Substitutions in a nanobody designed against thioredoxin

The target was thioredoxin from Gammaproteobacteria: MNTILDNPQIYSVSLDDFEQKVIEASRQRPVLVDLWADWCSPCIVIAPILSQVIAGFEGRVALAKVEVDEEDNMKLAGRYKVRGFPTVILFQNGEEKARFSGAQPASFINNFIQENAEF

The starting nanobody, numbered sequentially rather than by an antibody scheme, was: QVQLAETGGGLVQPGGARTLSCAASESISSFEAIGWYRQAPGKPRELVAEITSSGSTTYGDSLKGRFTISRDNAANTVNLQMNNLAPEDTALYYCNAIQYTGGILRFYWGQGTQVTVSS

Co-folded model of the target and the binder:
Amino acid sequence: MNTILDNPQIYSVSLDDFEQKVIEASRQRPVLVDLWADWCSPCIVIAPILSQVIAGFEGRVALAKVEVDEEDNMKLAGRYKVRGFPTVILFQNGEEKARFSGAQPASFINNFIQENAEF
Amino acid sequence: QVQLAETGGGLVQPGGARTLSCAASESISSFEAIGWYRQAPGKPRELVAEITSSGSTTYGDSLKGRFTISRDNAANTVNLQMNNLAPEDTALYYCNAIQYTGGILRFYWGQGTQVTVSS
Repeated sequence: MNTILDNPQIYSVSLDDFEQKVIEASRQRPVLVDLWADWCSPCIVIAPILSQVIAGFEGRVALAKVEVDEEDNMKLAGRYKVRGFPTVILFQNGEEKARFSGAQPASFINNFIQENAEF
Repeated sequence: QVQLAETGGGLVQPGGARTLSCAASESISSFEAIGWYRQAPGKPRELVAEITSSGSTTYGDSLKGRFTISRDNAANTVNLQMNNLAPEDTALYYCNAIQYTGGILRFYWGQGTQVTVSS
């Protein structure tokens, strides 16, 4: 029996499971990827804001957190040509749909999701 | 909502040639970049060719010399001339456009056009 994860809204992702937990998962619901680092002050600022916004979507959007200094995760930043942190990327149906960089208020993030994802 | 439509795919003999065309619902001069990606089964999507708003071009490493990207501003299309096609060129070819507005980088994808190089 495939015990489907209870589809947690917010979860960590590494290079090794990015395909499953982001690309393939985005075929079921939009996935927001937060590429961040612990030395990055705006990353620390936006983290609780992202969590709060995602909770407001009540499971309809997932947040995948990629700490770029863990494991080989900087290769994901290279793959997606990330130029600064935080970078927040929206995936849906296996495709990158939109991204922004830097800390943003909750209203910006909520609108970003609403305008660029299909529900 | 930018829409992209690919044409020109199909079955081709080894050594043959094909031109793919991407029509956009907005002026192609408004994009930061527009171009072509391809995806073979079981492989990640990879850059084939890209042309920026300034006219600079970039090609995938193994594709230089056989493929040429160009803009046709009158037709509002971006075209990919593919020559000397081989079985390893078999893939779904996607048009991609990148647009920056309001602090957000947006990625638009076509539905893809299949190119199949028969042995």

Every complex described here was modeled, and every binding outcome is a prediction from those models rather than a measurement.

The first step, Q99K/I104V in the binder's CDR3, was predicted to bind more tightly than the starting design and became the current lead. Val104 lay against the target's helical residues Phe108 and Phe112, as isoleucine had, keeping a nonpolar contact with one carbon fewer. Binder position 99 had no stable partner on the target before or after, while framework Pro44 gained a contact with target Arg79. Since the substitutions came together, neither could be credited alone.

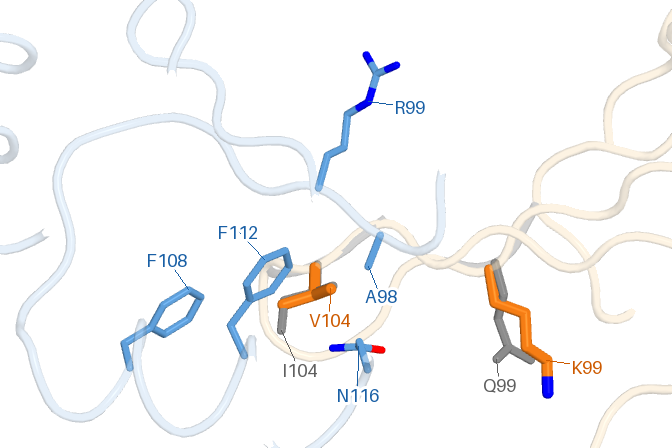
Q99K/I104V is shown with target Phe108 and Phe112, with old side chains in gray, new ones in orange and target residues in blue. The close-ups each come from a single predicted structure, whose polar contacts are dashed; a bond that most other predictions lack is treated as absent in the text.

R106G, also in CDR3, was expected to reduce affinity sharply. In the current lead, Arg106 formed a salt bridge with target Glu115 and a hydrogen bond with target Asn116. Glycine can supply neither and makes the backbone more flexible, which may be why the variant had no reliable placement on the target.

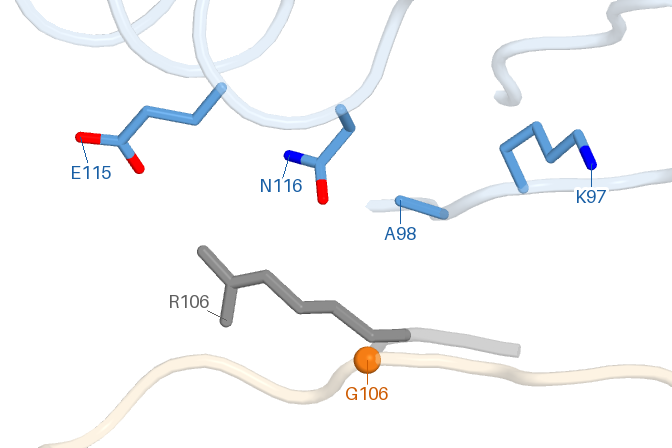
R106G is overlaid on the lead's pose near target Glu115 and Asn116.

At the next CDR3 position, F107D underperformed badly in silico. The lead's Phe107 rested against the target's strand residues Glu96, Lys97 and Arg99, with a hydrogen bond between its backbone and that of Lys97. Aspartate gave no convincing complex, plausibly because it removed the broad ring and brought a negative charge toward Glu96.

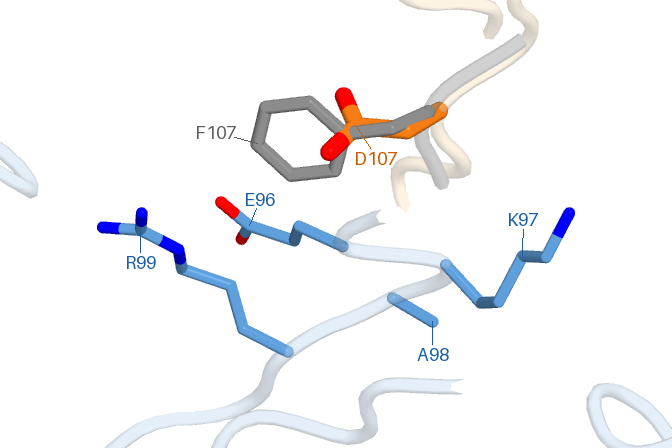
F107D is overlaid on the lead's pose beside target Glu96, Lys97 and Arg99.

The E50P/F107L pair was predicted to be severely damaging. Proline in CDR2 removed the salt bridge between binder Glu50 and the target's loop residue Lys81, and might also have strained the nanobody's fold. Leucine replaced the ring lying along the target strand. The binding mode became uncertain, and this step alone could not divide the loss between the two substitutions.

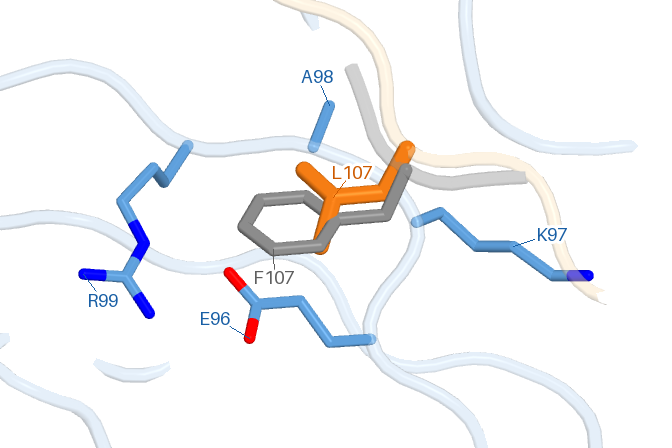
F107L is superimposed on the lead's pose next to target Glu96, Lys97 and Arg99.

With F107Q, the binder was far inferior to the current lead by the score. Glutamine offered a flexible, polar side chain where phenylalanine had covered target Glu96, Lys97 and Arg99, and no dependable pose emerged. A negative charge was therefore not required for a large loss here.

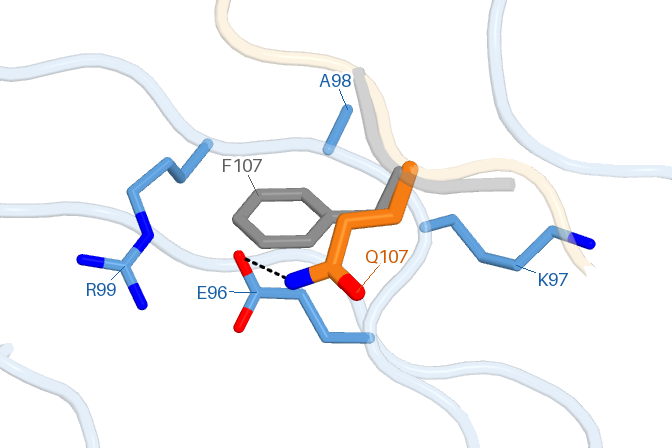
F107Q appears with target Glu96, Lys97 and Arg99.

G103P/F107L left predicted binding about unchanged and was not kept. In CDR3, Gly103 had only grazed target Arg99, Phe100 and Phe108, whereas proline settled against Phe108. Binder Leu107 retained the contacts with target Glu96 and Lys97, including the backbone hydrogen bond, but lost Arg99. Leucine was thus acceptable in this setting, which cast suspicion on E50P in the earlier pair, although Pro103 may have offset a cost of leucine.

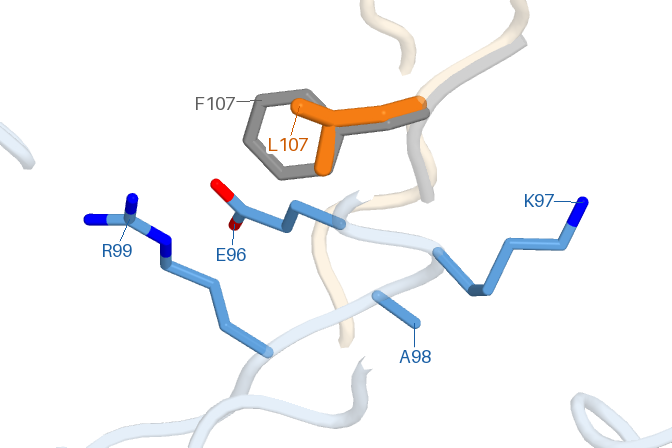
The F107L substitution of G103P/F107L is shown with target Glu96, Lys97 and Arg99.

The CDR3 substitution G102Y was predicted to be tolerated, without a gain that would change the lead. Tyrosine, like glycine before it, only brushed target Phe108, so the large ring added no real packing. Binder Val104 also lost its contact with that phenylalanine, at no evident net cost.

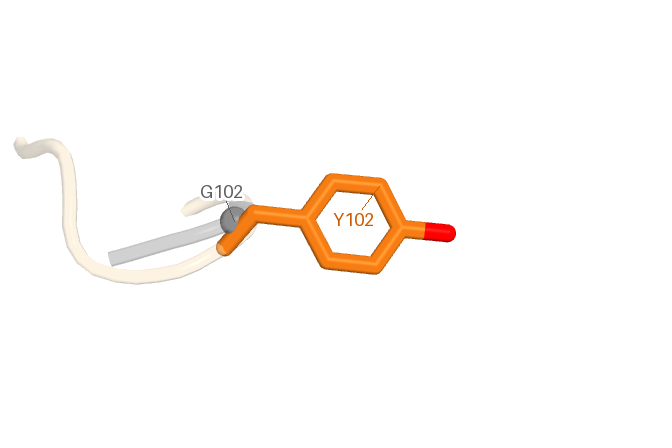
G102Y is shown with no target residue close enough to draw.

The G103S/V104N variant was predicted to bind much more weakly. Serine replaced a glycine at the fringe of the interface, and asparagine put a polar amide where valine had met target Phe108 and Phe112. The binder could not be placed with confidence. Loss of that nonpolar contact was a reasonable explanation, but the serine may have contributed.

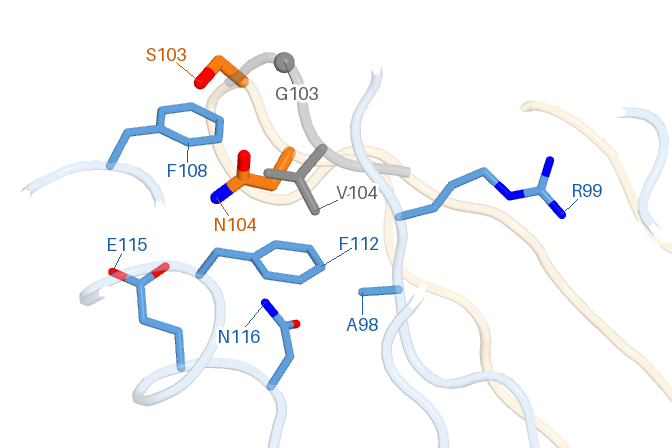
G103S/V104N is overlaid on the lead's pose near target Arg99, Phe108 and Phe112.

F107V underperformed the current lead in silico. Valine still touched target Glu96 and Lys97 and kept the backbone hydrogen bond, but no longer reached Arg99. Binder Pro44 also lost its contact with target Arg79. The short, branched side chain probably covered the strand less well, though the leucine variant had given up Arg99 without a net penalty.

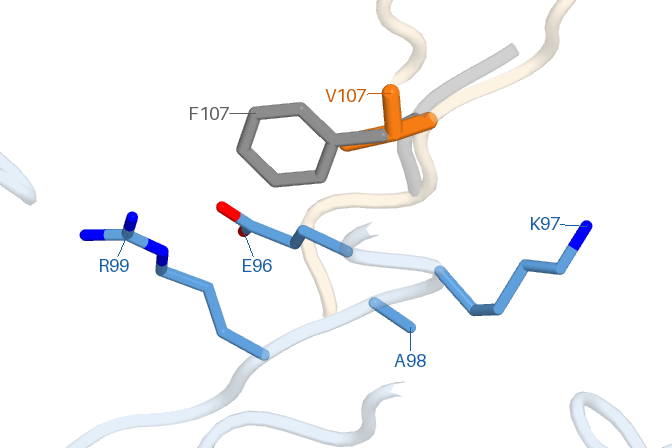
F107V is drawn beside target Glu96, Lys97 and Arg99.

Histidine at the same position, F107H, was expected to reduce affinity. Its ring lay against target Glu96 and hydrogen-bonded to it, and the backbone bond to Lys97 survived, but phenylalanine's packing against Lys97 and Arg99 was gone. In the binder's framework, Trp109 gained a hydrogen bond to target Glu95, while Pro44 parted from target Arg79. The added polar contacts apparently did not make up for the losses.

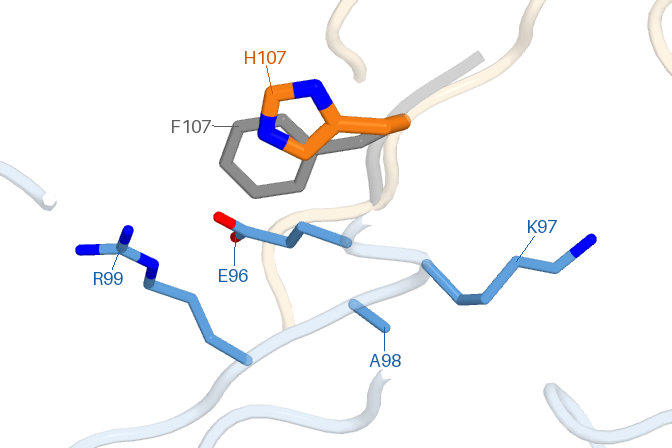
Target Glu96, Lys97 and Arg99 are shown around F107H.

For V104E, the prediction was much weaker binding. Valine had sat against the aromatic rings of target Phe108 and Phe112, and glutamate left the complex poorly defined. Burying a carboxylate there would cost it its bound water, and nearby target Glu115 might repel it. This single substitution supported the idea that position 104 needed a nonpolar side chain.

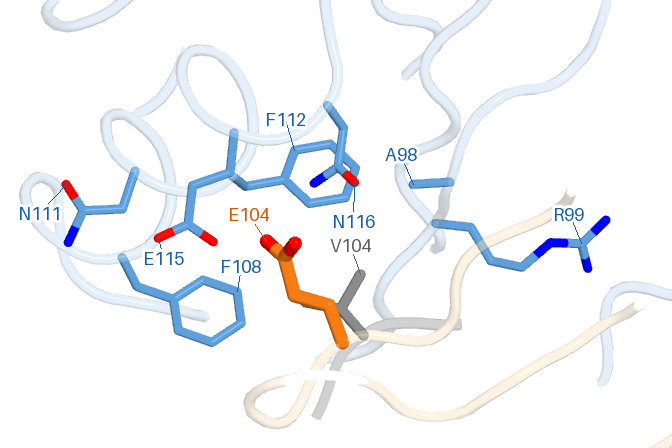
V104E is superimposed on the lead's pose by target Phe108, Phe112 and Glu115.

F107Y was predicted to be highly damaging. Tyrosine adds only a hydroxyl to the ring that had contacted target Glu96, Lys97 and Arg99, yet no trustworthy pose resulted. The hydroxyl may have lacked room or a partner, but the contacts did not explain so large an effect.

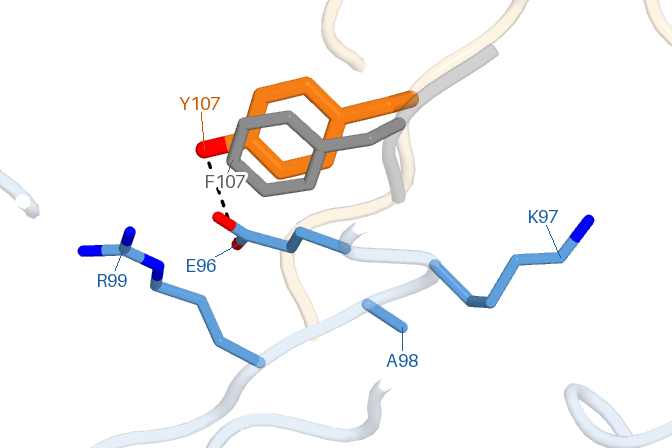
F107Y is shown alongside target Glu96, Lys97 and Arg99.

The next step, G102T/R106E, was greatly inferior by the score. Threonine replaced a glycine that hardly reached target Phe108, while glutamate reversed the charge of the arginine that had engaged target Glu115 and Asn116. No clear binding mode remained. Repulsion from Glu115 was the likelier cause, although the pair did not isolate it.

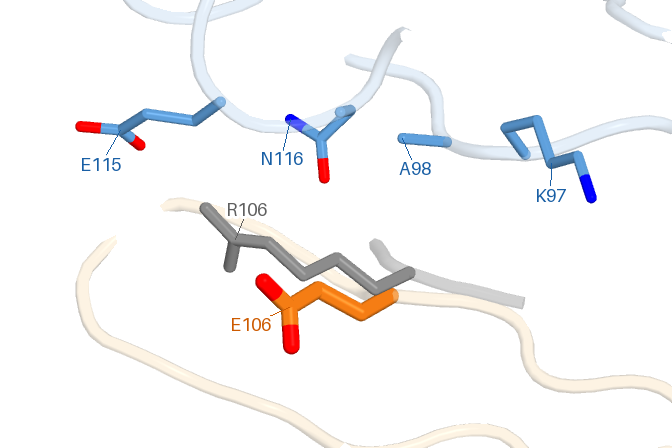
The R106E substitution of G102T/R106E is overlaid on the lead's pose near target Glu115 and Asn116.

L105T, in CDR3, outperformed the current lead in silico and was carried forward with Q99K/I104V. Leucine had leaned on target Arg99 and shared a backbone hydrogen bond with it. Threonine kept only the hydrogen bond, so no added contact accounted for the gain. One possibility is that threonine, which favors extended backbones and tolerates solvent, better suited pairing with the target strand.

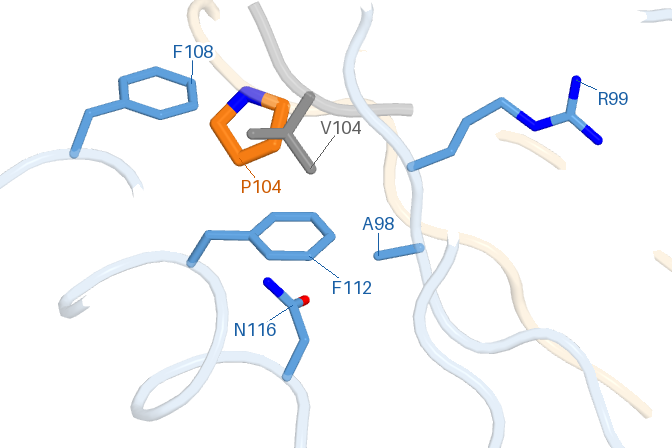
L105T is shown with target Arg99.

Made alone on this new lead, R106E was expected to reduce affinity drastically. Arginine's salt bridge to target Glu115 and hydrogen bond to target Asn116 gave way to an unresolved binding mode. Charge reversal thus sufficed without G102T. Since glycine had also fared very poorly, losing arginine's interactions probably mattered apart from any repulsion.

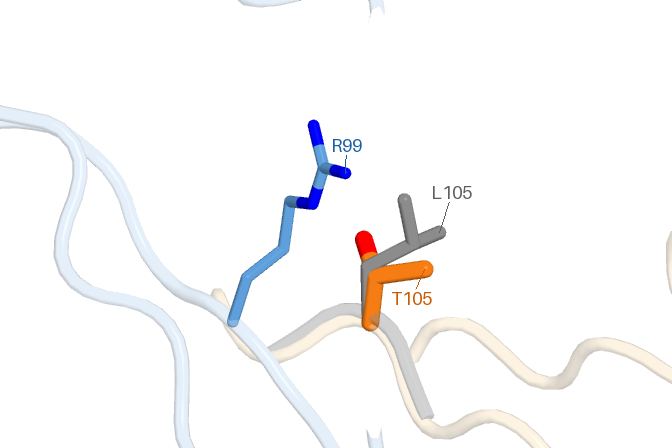

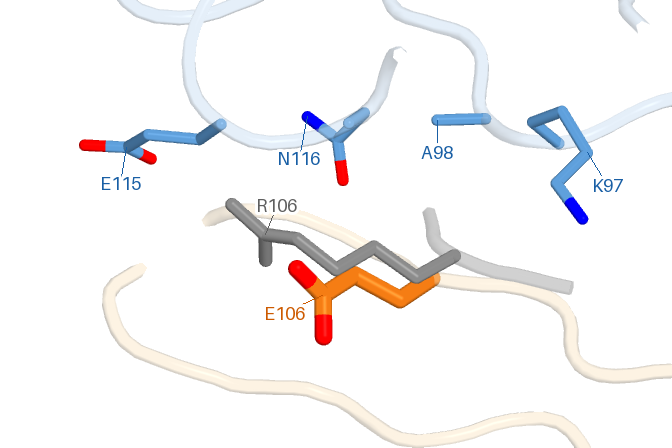

R106E is superimposed on the lead's pose beside target Glu115 and Asn116.

F107N was about level with the current lead by the score and was not adopted. Asparagine preserved the packing against target Glu96 and Lys97 and the backbone bond to Lys97, and traded the Arg99 contact for a hydrogen bond to Glu96. An aromatic ring was therefore not essential. The contrast with glutamine and histidine suggested that exact geometry counted for more than polarity.

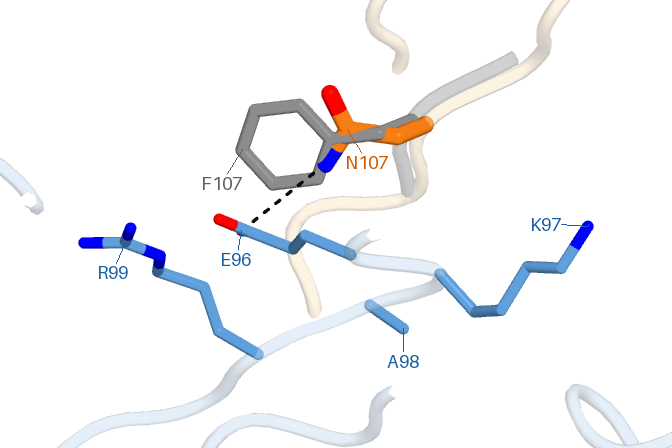
F107N appears next to target Glu96, Lys97 and Arg99.

I98Q, near the base of CDR3, was predicted to be advantageous and joined the current lead. Neither isoleucine nor glutamine made a lasting contact with the target. Elsewhere, binder Glu50 gained a salt bridge to target Lys81, a pairing also seen in an earlier lead. The benefit may have been indirect, through the way CDR3 sat against the rest of the nanobody.

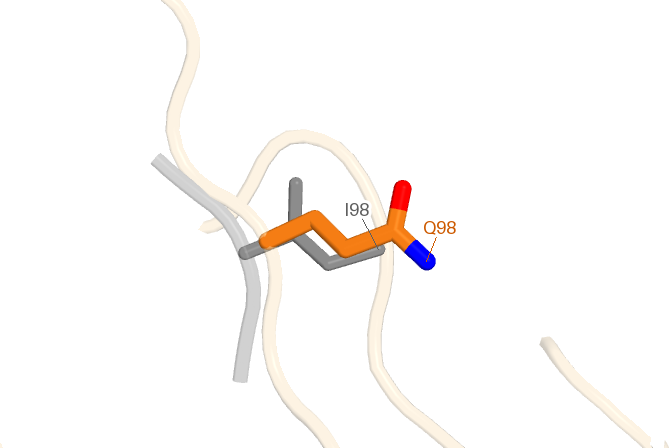
I98Q is shown with no target residue near enough to draw.

With F107K, binding was predicted to be far weaker. Lysine kept the backbone bond to target Lys97 and both touched and formed a salt bridge with target Glu96. However, it lost the ring's packing against Lys97 and Arg99 and placed a positive charge close to that arginine. Binder Trp109 also lost its hydrogen bond to the Glu96 backbone. These costs seemed to outweigh the new ion pair, and phenylalanine stayed.

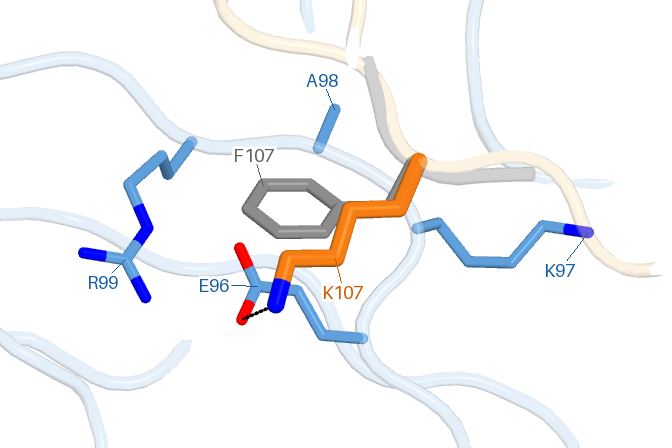
F107K is drawn with target Glu96, Lys97 and Arg99.

The best design overall carried I98Q/Q99K/I104V/L105T, had a confidently modeled interface and was predicted to bind far more tightly than the start. Its sequence was: QVQLAETGGGLVQPGGARTLSCAASESISSFEAIGWYRQAPGKPRELVAEITSSGSTTYGDSLKGRFTISRDNAANTVNLQMNNLAPEDTALYYCNAQKYTGGVTRFYWGQGTQVTVSS

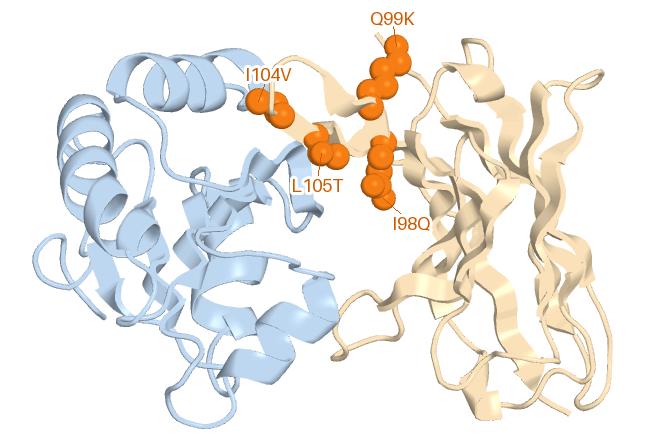
The final complex shows the target in pale blue and the binder in pale orange, with side chains that differ from the start as orange spheres.

Against this target, the predictions favored a CDR3 whose residues 104 to 107 joined the target's strand to its neighboring helix. Position 104 suited a branched nonpolar side chain, valine or isoleucine, against target Phe108 and Phe112. Position 105 bonded through its backbone to target Arg99 and did better as threonine than leucine. Position 106 called for arginine to engage target Glu115 and Asn116. At 107, nothing surpassed phenylalanine across target Glu96, Lys97 and Arg99, although asparagine matched it, as did leucine alongside Pro103. Around this core, binder Arg45 paired with target Glu95, binder Trp109 contacted target Glu95 and Glu96, and binder Glu50 paired with target Lys81. Away from the contacts, glutamine was preferred to isoleucine at binder position 98.

The predictions disfavored glutamate or proline at 104, glycine or glutamate at 106, and either charge at 107, where the target presented acidic and basic side chains together. Glutamine, tyrosine and, less severely, valine and histidine were also unfavorable at 107. E50P and V104N remained suspect, having been tried only in pairs.